# Shaping a nanobody against a DUF4279 protein

The target is a DUF4279 domain-containing protein from Nitratireductor pacificus: MHSWVAMLDGESTFLNADLVLCSDEDIAGFSGGLVEQGFLLLFNGPWEGGPGAYRSVLELDHPADDAHFVPVIENMLAVLEALSGDRRRLWDGLVARELDLGFEAGGATPDRSWRLPQALVARIAAAGLDLTVTIYTRSSDAP

The starting binder is a 113-residue nanobody: DVQLVESGGGLVQPGGSLRLSCAASESLSSFPVVAWYRQGPGEQRELVAVIFRNGETNYADSVKGRFTISRDNAKNMVYLLMSNLRPEDTAVYYCNRSETGPWGQGTQVTVSS

Structure prediction before any mutation:
Amino acid sequence: MHSWVAMLDGESTFLNADLVLCSDEDIAGFSGGLVEQGFLLLFNGPWEGGPGAYRSVLELDHPADDAHFVPVIENMLAVLEALSGDRRRLWDGLVARELDLGFEAGGATPDRSWRLPQALVARIAAAGLDLTVTIYTRSSDAP
Amino acid sequence: DVQLVESGGGLVQPGGSLRLSCAASESLSSFPVVAWYRQGPGEQRELVAVIFRNGETNYADSVKGRFTISRDNAKNMVYLLMSNLRPEDTAVYYCNRSETGPWGQGTQVTVSS
Repeated sequence: MHSWVAMLDGESTFLNADLVLCSDEDIAGFSGGLVEQGFLLLFNGPWEGGPGAYRSVLELDHPADDAHFVPVIENMLAVLEALSGDRRRLWDGLVARELDLGFEAGGATPDRSWRLPQALVARIAAAGLDLTVTIYTRSSDAP
Repeated sequence: DVQLVESGGGLVQPGGSLRLSCAASESLSSFPVVAWYRQGPGEQRELVAVIFRNGETNYADSVKGRFTISRDNAKNMVYLLMSNLRPEDTAVYYCNRSETGPWGQGTQVTVSS
């Protein structure tokens, strides 16, 4: 059976686990410390229209495959859980802390599931992170 | 080894317009952030405009109201529409998904009378 699904990337996929931090002060120094721990800094700077005056966006680089969904989150949490002293206080005082899990919607089949084990959910909450799930749709054309 | 390739630079008179293009080697949906940076002669690279995957944008104060960043996910393209160009906009322009590199070759914009 020939399936046109093979001509259209058919499966939903996990894209990124992004750490979004909002602060009333510029946190470039804090974010730089996370880069030293293996994070990729995607954006840091003033931000209007959101919580706080500044936004910093980071992620851990990982191979593009679904096997890294839980491991990338665990690795991120391990770094955040190791924060101490002034860095821990800065983290606790951030205006907002968000873990944004990004997915790309696939075609008709198959259905896909990504599971966050209970223990992992508890660690996300203990770190003080809001959890956002963002599903991006494919579009053919959009000016 | 994701690549973002810049194009569309050139020589333009003050007050003119250019549109820069940033072509991605894979789906833009995998890029939470794409941004344009520029580096003038002897200067540090600076952020010009940023667009997030959800459509939010931000601009450096020096270009607000003159530049517009946009993304076309179907074509895997990010654009920077530059209007009312000034000599101080002369720079090599880069697009990137990260503030730390790696950087492409960029595209030269020269604003000269």

The site spans several target strands and nearby loops. Target L40 to F43 and W47 offer a largely hydrophobic surface, while N16, D18, E104 and Y136 form a more polar patch. The nanobody meets them with its binding loops, CDR1, CDR2 and CDR3, and some framework residues. Numbering is sequential along each chain and follows no antibody scheme.

Every structure and outcome here is a computed prediction, untested by experiment. In each round, a script mutates the best design so far, called the parent.

## CDR2 and its neighbouring loops

In round 1, binding with S29R, R53K and N58K is predicted to worsen sharply. The parent's R53 forms a salt bridge with target D18 and hydrogen bonds with N16 and Y136, a network that lysine may struggle to reproduce. The variant cannot be placed reliably on the target, however, and any of the mutations could be responsible.

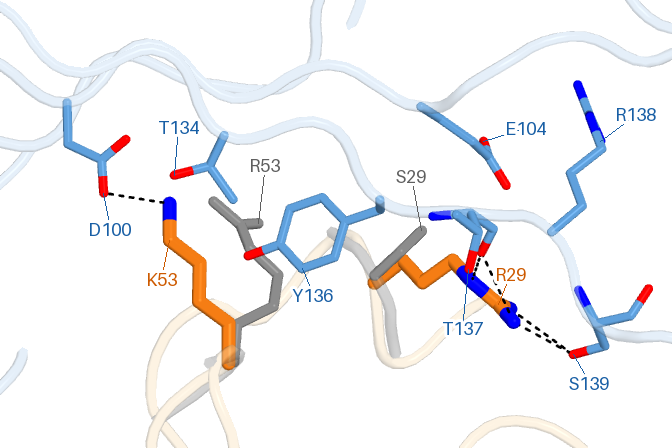
R53K and S29R near target E104, T134 and Y136, with old side chains gray, new ones orange and target residues blue. These views use one predicted model apiece and draw its polar contacts as dashes; the text counts only contacts that most of the models share.

Round 2 tries S27T, R53T and N58F, and predicted engagement falls far below the parent's. Threonine lacks the reach and charge of binder R53, and phenylalanine cannot make binder N58's hydrogen bond to the backbone of target P46. Both are plausible costs, though no trustworthy pose emerges to check them against.

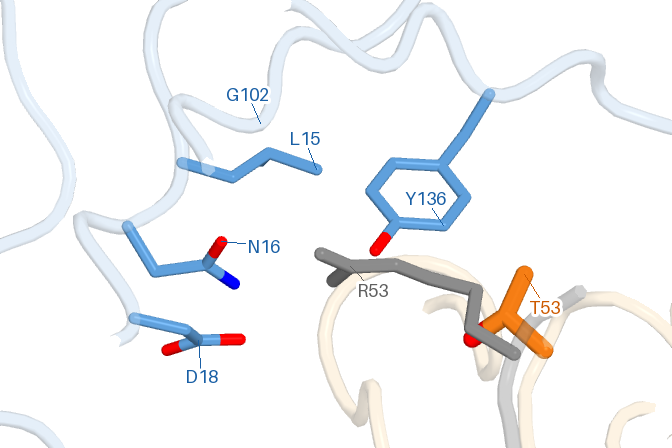
R53T with target N16, D18 and Y136.

Following F52Y and E99H in round 3, the modelled complex shows severely impaired binding. The parent's F52 nestles among target F43, W47, R55 and V57, where an added hydroxyl may fit poorly. Histidine might also lose binder E99's hydrogen bond to the target N44 backbone. The variant's placement is too uncertain to tell.

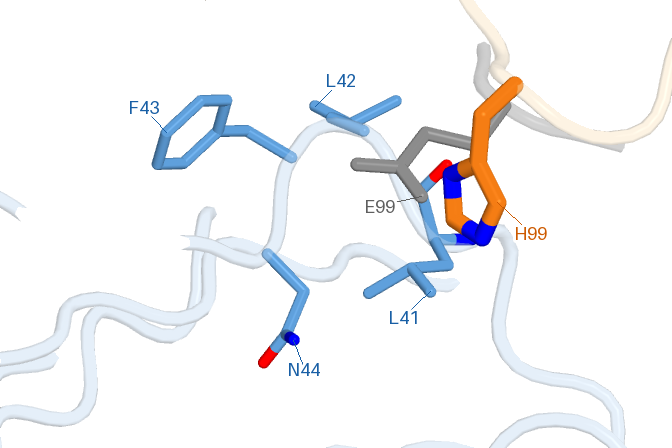
E99H, laid onto the parent's pose, beside target L41 to N44.

## The L40 to N44 strand and its surroundings

For round 4, our calculations indicate that S98P strongly disfavors complex formation. Binder S98 hydrogen-bonds to the backbone of target L41. Proline has neither a hydroxyl nor a backbone NH, and it restricts loop geometry. No dependable pose results, but it may distort CDR3 where the loop pairs with this strand.

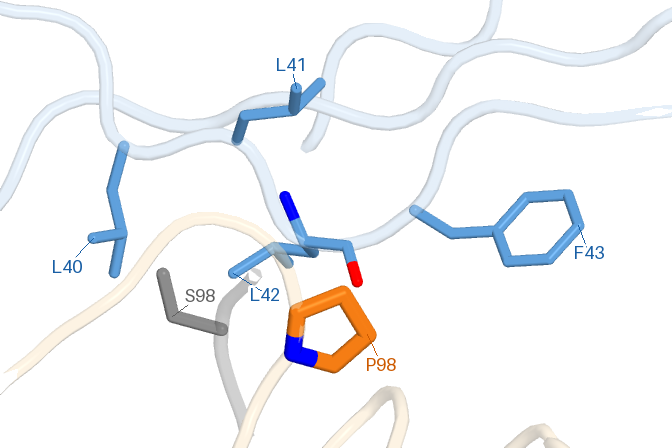
S98P, laid onto the parent's pose, beside target L40 to F43.

In round 5, binding with V33M, N54V and N58V is predicted to drop steeply. Binder V33 rests on target L42, where methionine could be too long, and valine at 58 cannot hydrogen-bond to target P46. Binder N54 has little contact to lose. Without a settled pose, the cause stays open.

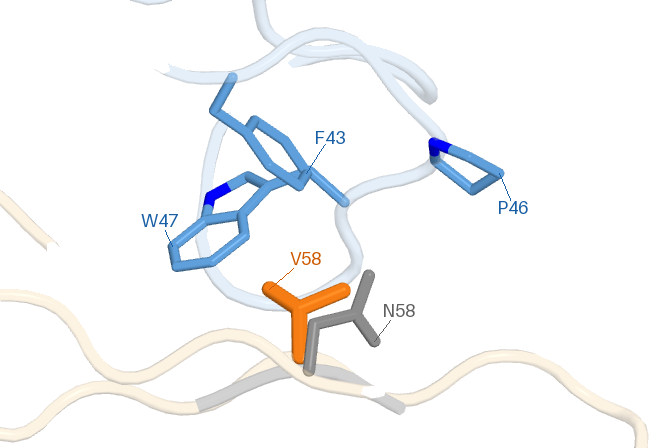
N58V with target F43, P46 and W47.

Round 6 combines R53L, R97N and E99Y, and computed engagement is greatly reduced. The parent's R97 only brushes the target, whereas R53 and E99 make specific polar contacts. Those are the likelier losses, although the variant's own contacts cannot be read with confidence.

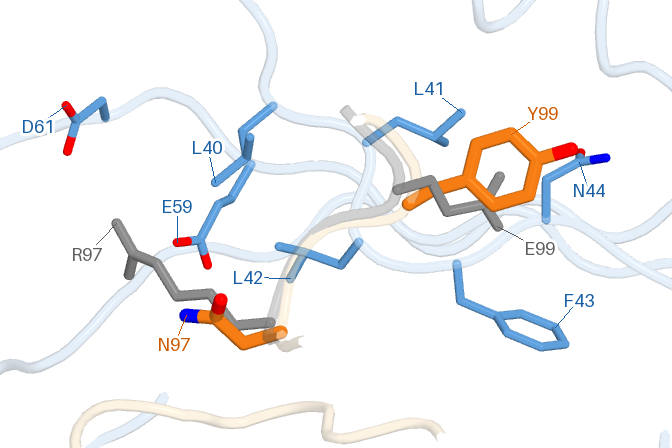
E99Y and R97N with target L40 to N44, E59 and D61.

Following N58Y and E99H in round 7, the complex shows weaker predicted binding. Binder Y58 lies against target F43, P46 and W47 but gives up the hydrogen bond to P46. Binder H99 keeps the backbone pairing with target L41 while losing the bond to N44 and the packing on F43. Elsewhere, binder S29 lets go of target E104. Added aromatic contact apparently does not repay these losses.

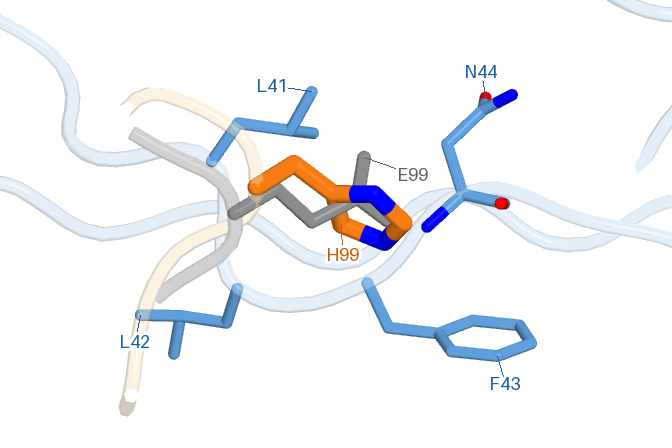
E99H with target L41, L42, F43 and N44.

## The patch around D18, E104 and Y136

For round 8, the calculations indicate that N54L disfavors complex formation. Binder N54 only grazes target Y136, while leucine settles against both T134 and Y136. Next door, however, binder R53 loses its salt bridge to target D18. This may outweigh the new packing, so always inspect a mutation's neighbours too.

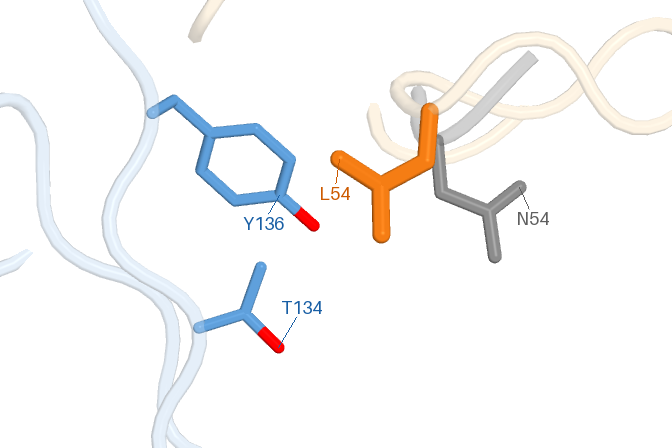
N54L with target T134 and Y136.

In round 9, binding with S29K, S30H and S98W is expected to be far worse. Small serines all become bulky residues, including those that hydrogen-bond to target E104 and L41. Crowding is a reasonable guess, but there is no reliable structure to show it.

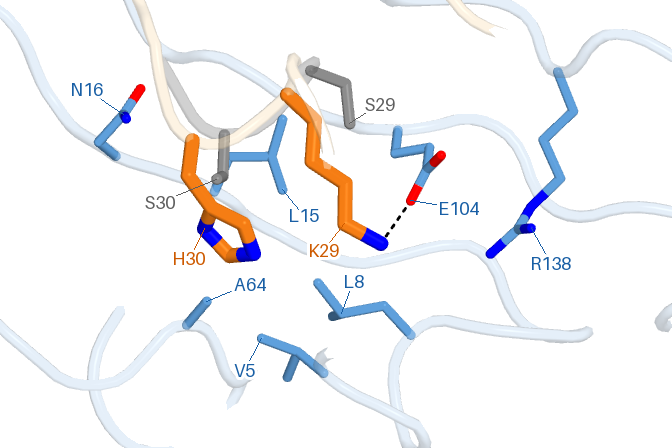
S29K and S30H with target L15, N16, A64 and E104.

Round 10 tries R53M and R97D, and predicted engagement is much lower than the parent's. Methionine cannot reproduce binder R53's polar network, and aspartate at 97 would put negative charge near target E59 and D61. Either could hurt, though the variant's position is unresolved.

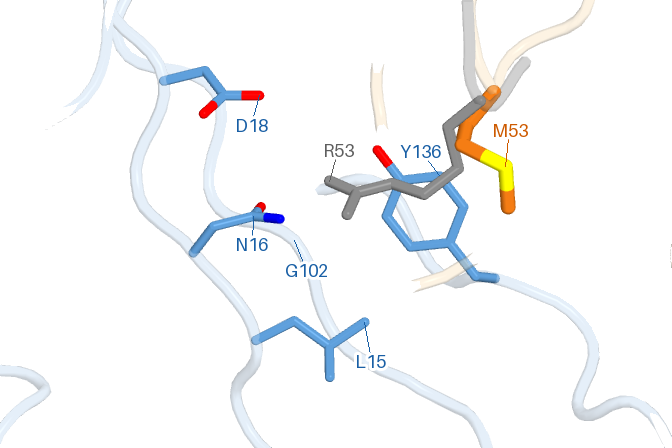
R53M with target N16, D18 and Y136.

Following S27K and S98Q in round 11, the modelled complex shows improved binding. Binder S27 hardly reaches target E104, but the longer, positive lysine forms a salt bridge with it. Binder Q98 drops serine's hydrogen bond to target L41 and only skims the strand. The salt bridge is the likelier benefit, though neither mutation is tested alone. Since the serine's bond is dispensable here, proline's problem in round 4 is probably its backbone. This variant becomes the parent.

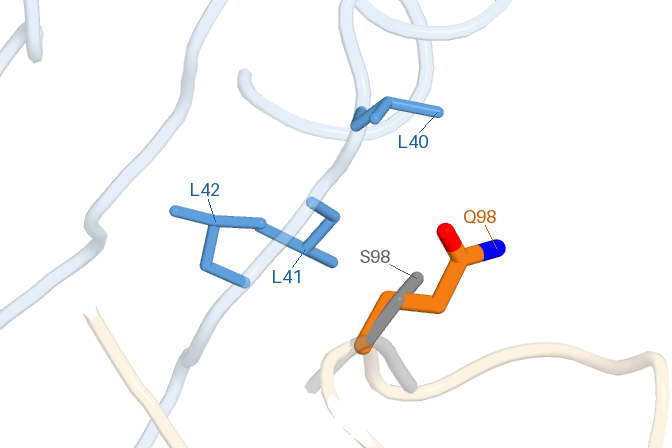
S98Q with target L40, L41 and L42.

For round 12, our calculations indicate that S29L, N54I and E99Q together favor complex formation. Binder L29 trades a hydrogen bond to target E104 for packing against L15, E104 and Y136, and binder I54 also leans on Y136. Binder Q99 keeps glutamate's contacts and adds packing on target N44. Credit cannot be divided, especially as leucine at 54 also gains packing yet fares worse in round 8. All three mutations are carried forward.

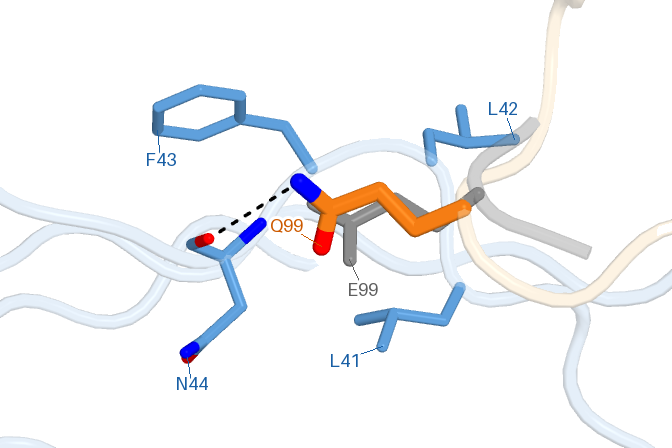
E99Q with target L41, L42, F43 and N44.

## CDR3 beside N44 and E59

In round 13, binding with Q99L is predicted to worsen greatly. Leucine preserves the backbone pairing with target L41 and touches L41, L42 and F43, but it loses the packing on N44 and the hydrogen bond to its backbone. This single mutation suggests that binder position 99 needs a polar tip able to reach N44, even in hydrophobic surroundings. Glutamate and glutamine both make that bond, while histidine does not.

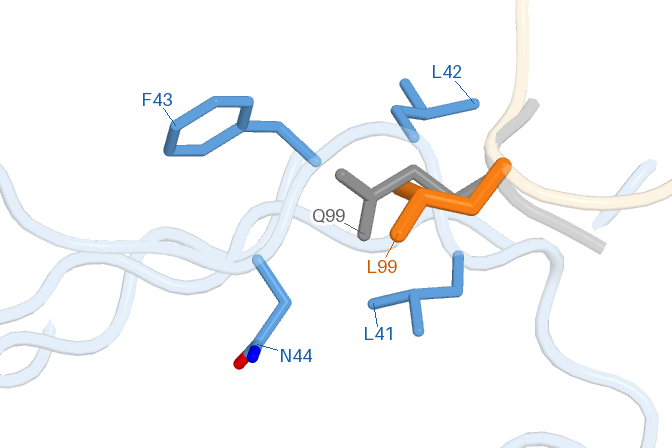
Q99L with target L41, L42, F43 and N44.

Round 14 pairs R97S with Q99E, and modelled engagement is reduced relative to the parent. By now, binder R97 forms a salt bridge with target E59, and serine leaves only a faint contact with L42. Binder E99 retains the hydrogen bonds to the strand, which points to position 97 as the likelier cost. Binder L29 also slips off target L15.

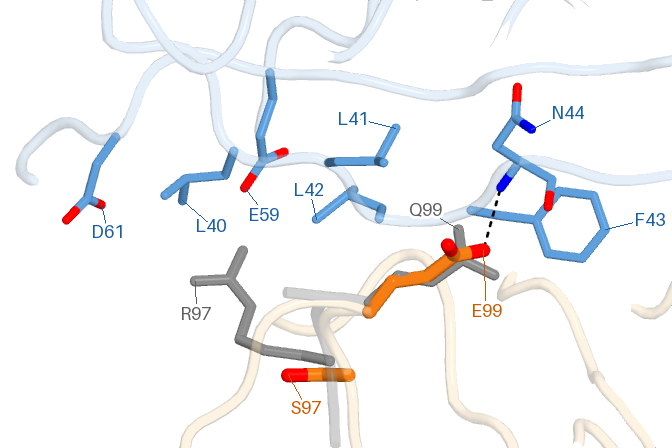
Q99E and R97S with target L40 to N44, E59 and D61.

Following R97W in round 15, the complex shows impaired predicted binding. Tryptophan covers target L40 and L42 but sacrifices the salt bridge to E59. In CDR1, binder L29 loses contact with target L15, and binder S30 loses a backbone hydrogen bond to target N16. With both a small and a large neutral replacement faring worse, positive charge seems useful here.

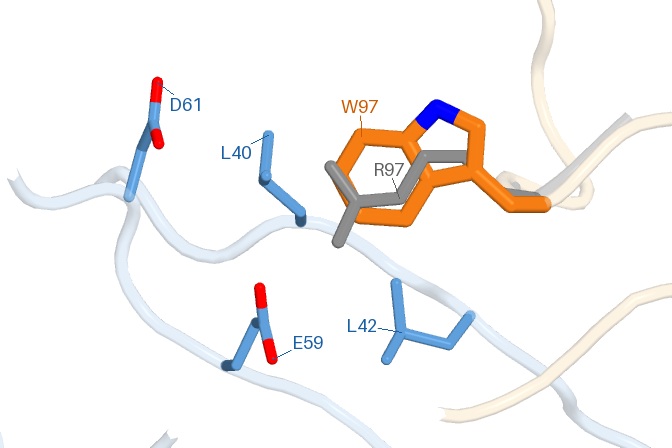
R97W with target L40, L42, E59 and D61.

## CDR1 and CDR2 from W47 to D18

For round 16, the calculations indicate that S30N, F52T and R53S strongly disfavor complex formation. Binder T52 keeps only target W47 from phenylalanine's set of partners. Binder S53 still bonds to target Y136 but loses N16 and D18, and binder N30 lacks the backbone bond to N16. Packing gained elsewhere appears too little to make up for all this.

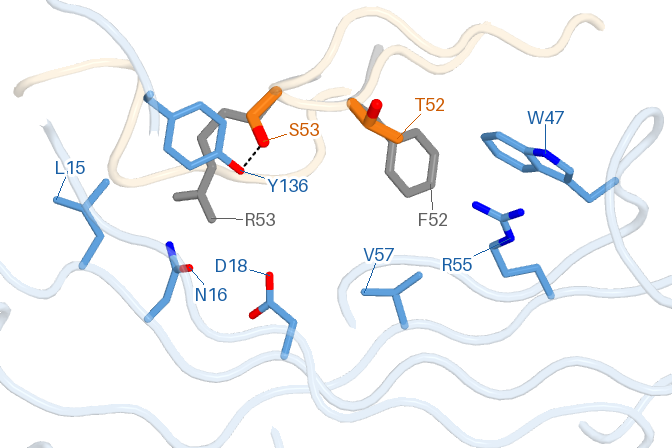
R53S and F52T with target N16, D18, W47, R55, V57 and Y136.

In round 17, binding with R53L, E56M and T57G is predicted to be much weaker. The mutations remove the charges that pair binder R53 with target D18 and binder E56 with target R55, and glycine may loosen CDR2. This reasoning rests on the parent, because the variant finds no convincing pose.

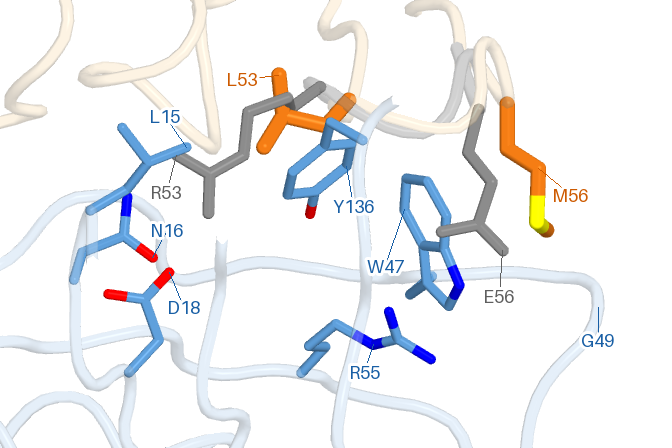
R53L and E56M with target N16, D18, W47, R55 and Y136.

Round 18 tries P32N, and predicted engagement improves on the parent's. Binder P32 lies against target N16, D18 and L42 but cannot donate a hydrogen bond. Asparagine both touches D18 and hydrogen-bonds to it. Binder R53 gains contact with target L15 and, as in round 8, loses its salt bridge to D18. This time the aspartate receives a new polar partner, which may explain the different outcome. P32N is kept.

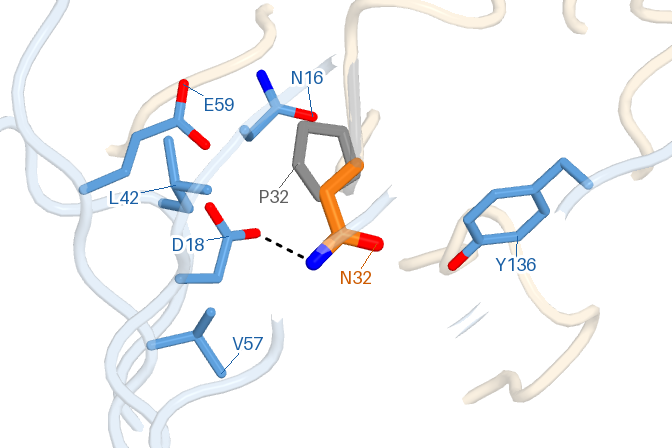
P32N with target N16, D18 and L42.

## The whole interface

The best design carries S27K, S29L, P32N, N54I, S98Q and E99Q. It is predicted to bind far better than the starting nanobody, and its interface is modelled with confidence.

Its sequence is: DVQLVESGGGLVQPGGSLRLSCAASEKLLSFNVVAWYRQGPGEQRELVAVIFRIGETNYADSVKGRFTISRDNAKNMVYLLMSNLRPEDTAVYYCNRQQTGPWGQGTQVTVSS

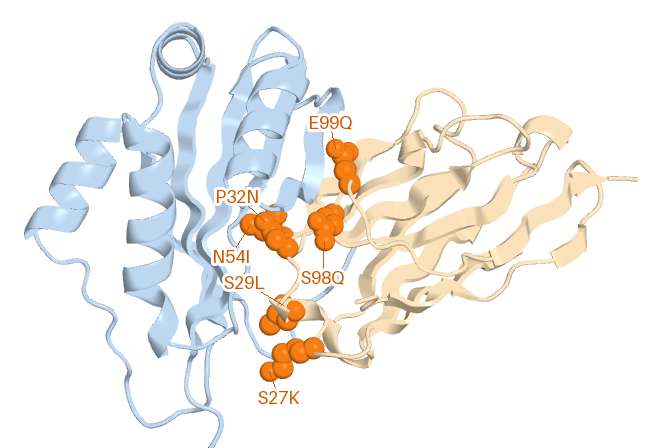
The final complex, with the target pale blue, the binder pale orange and side chains that differ from the start as orange spheres.

On the target's hydrophobic surface, the predictions favor an aromatic binder F52 among target F43, W47 and V57, supported by nonpolar binder V33, L47 and V50. At the rim, the best design retains binder E56 opposite target R55 and binder N58 at the P46 backbone, though none of these positions is tested alone. In CDR3, the predictions favor glutamine at 99 to reach the target N44 backbone, and arginine at 97 for target E59.

At the polar patch, they favor a positive residue at binder 27 for target E104, leucine at 29 against target L15 and Y136, and a hydrogen-bond donor at 32 for target D18. Binder R53, bonded to target N16 and Y136, looks worth preserving: every variant replacing it fares far worse, although always alongside other mutations.

The predictions argue against proline at binder 98, against shrinking 52 and 53 together, and against exchanging the polar contacts at 58, 97 or 99 for hydrophobic bulk.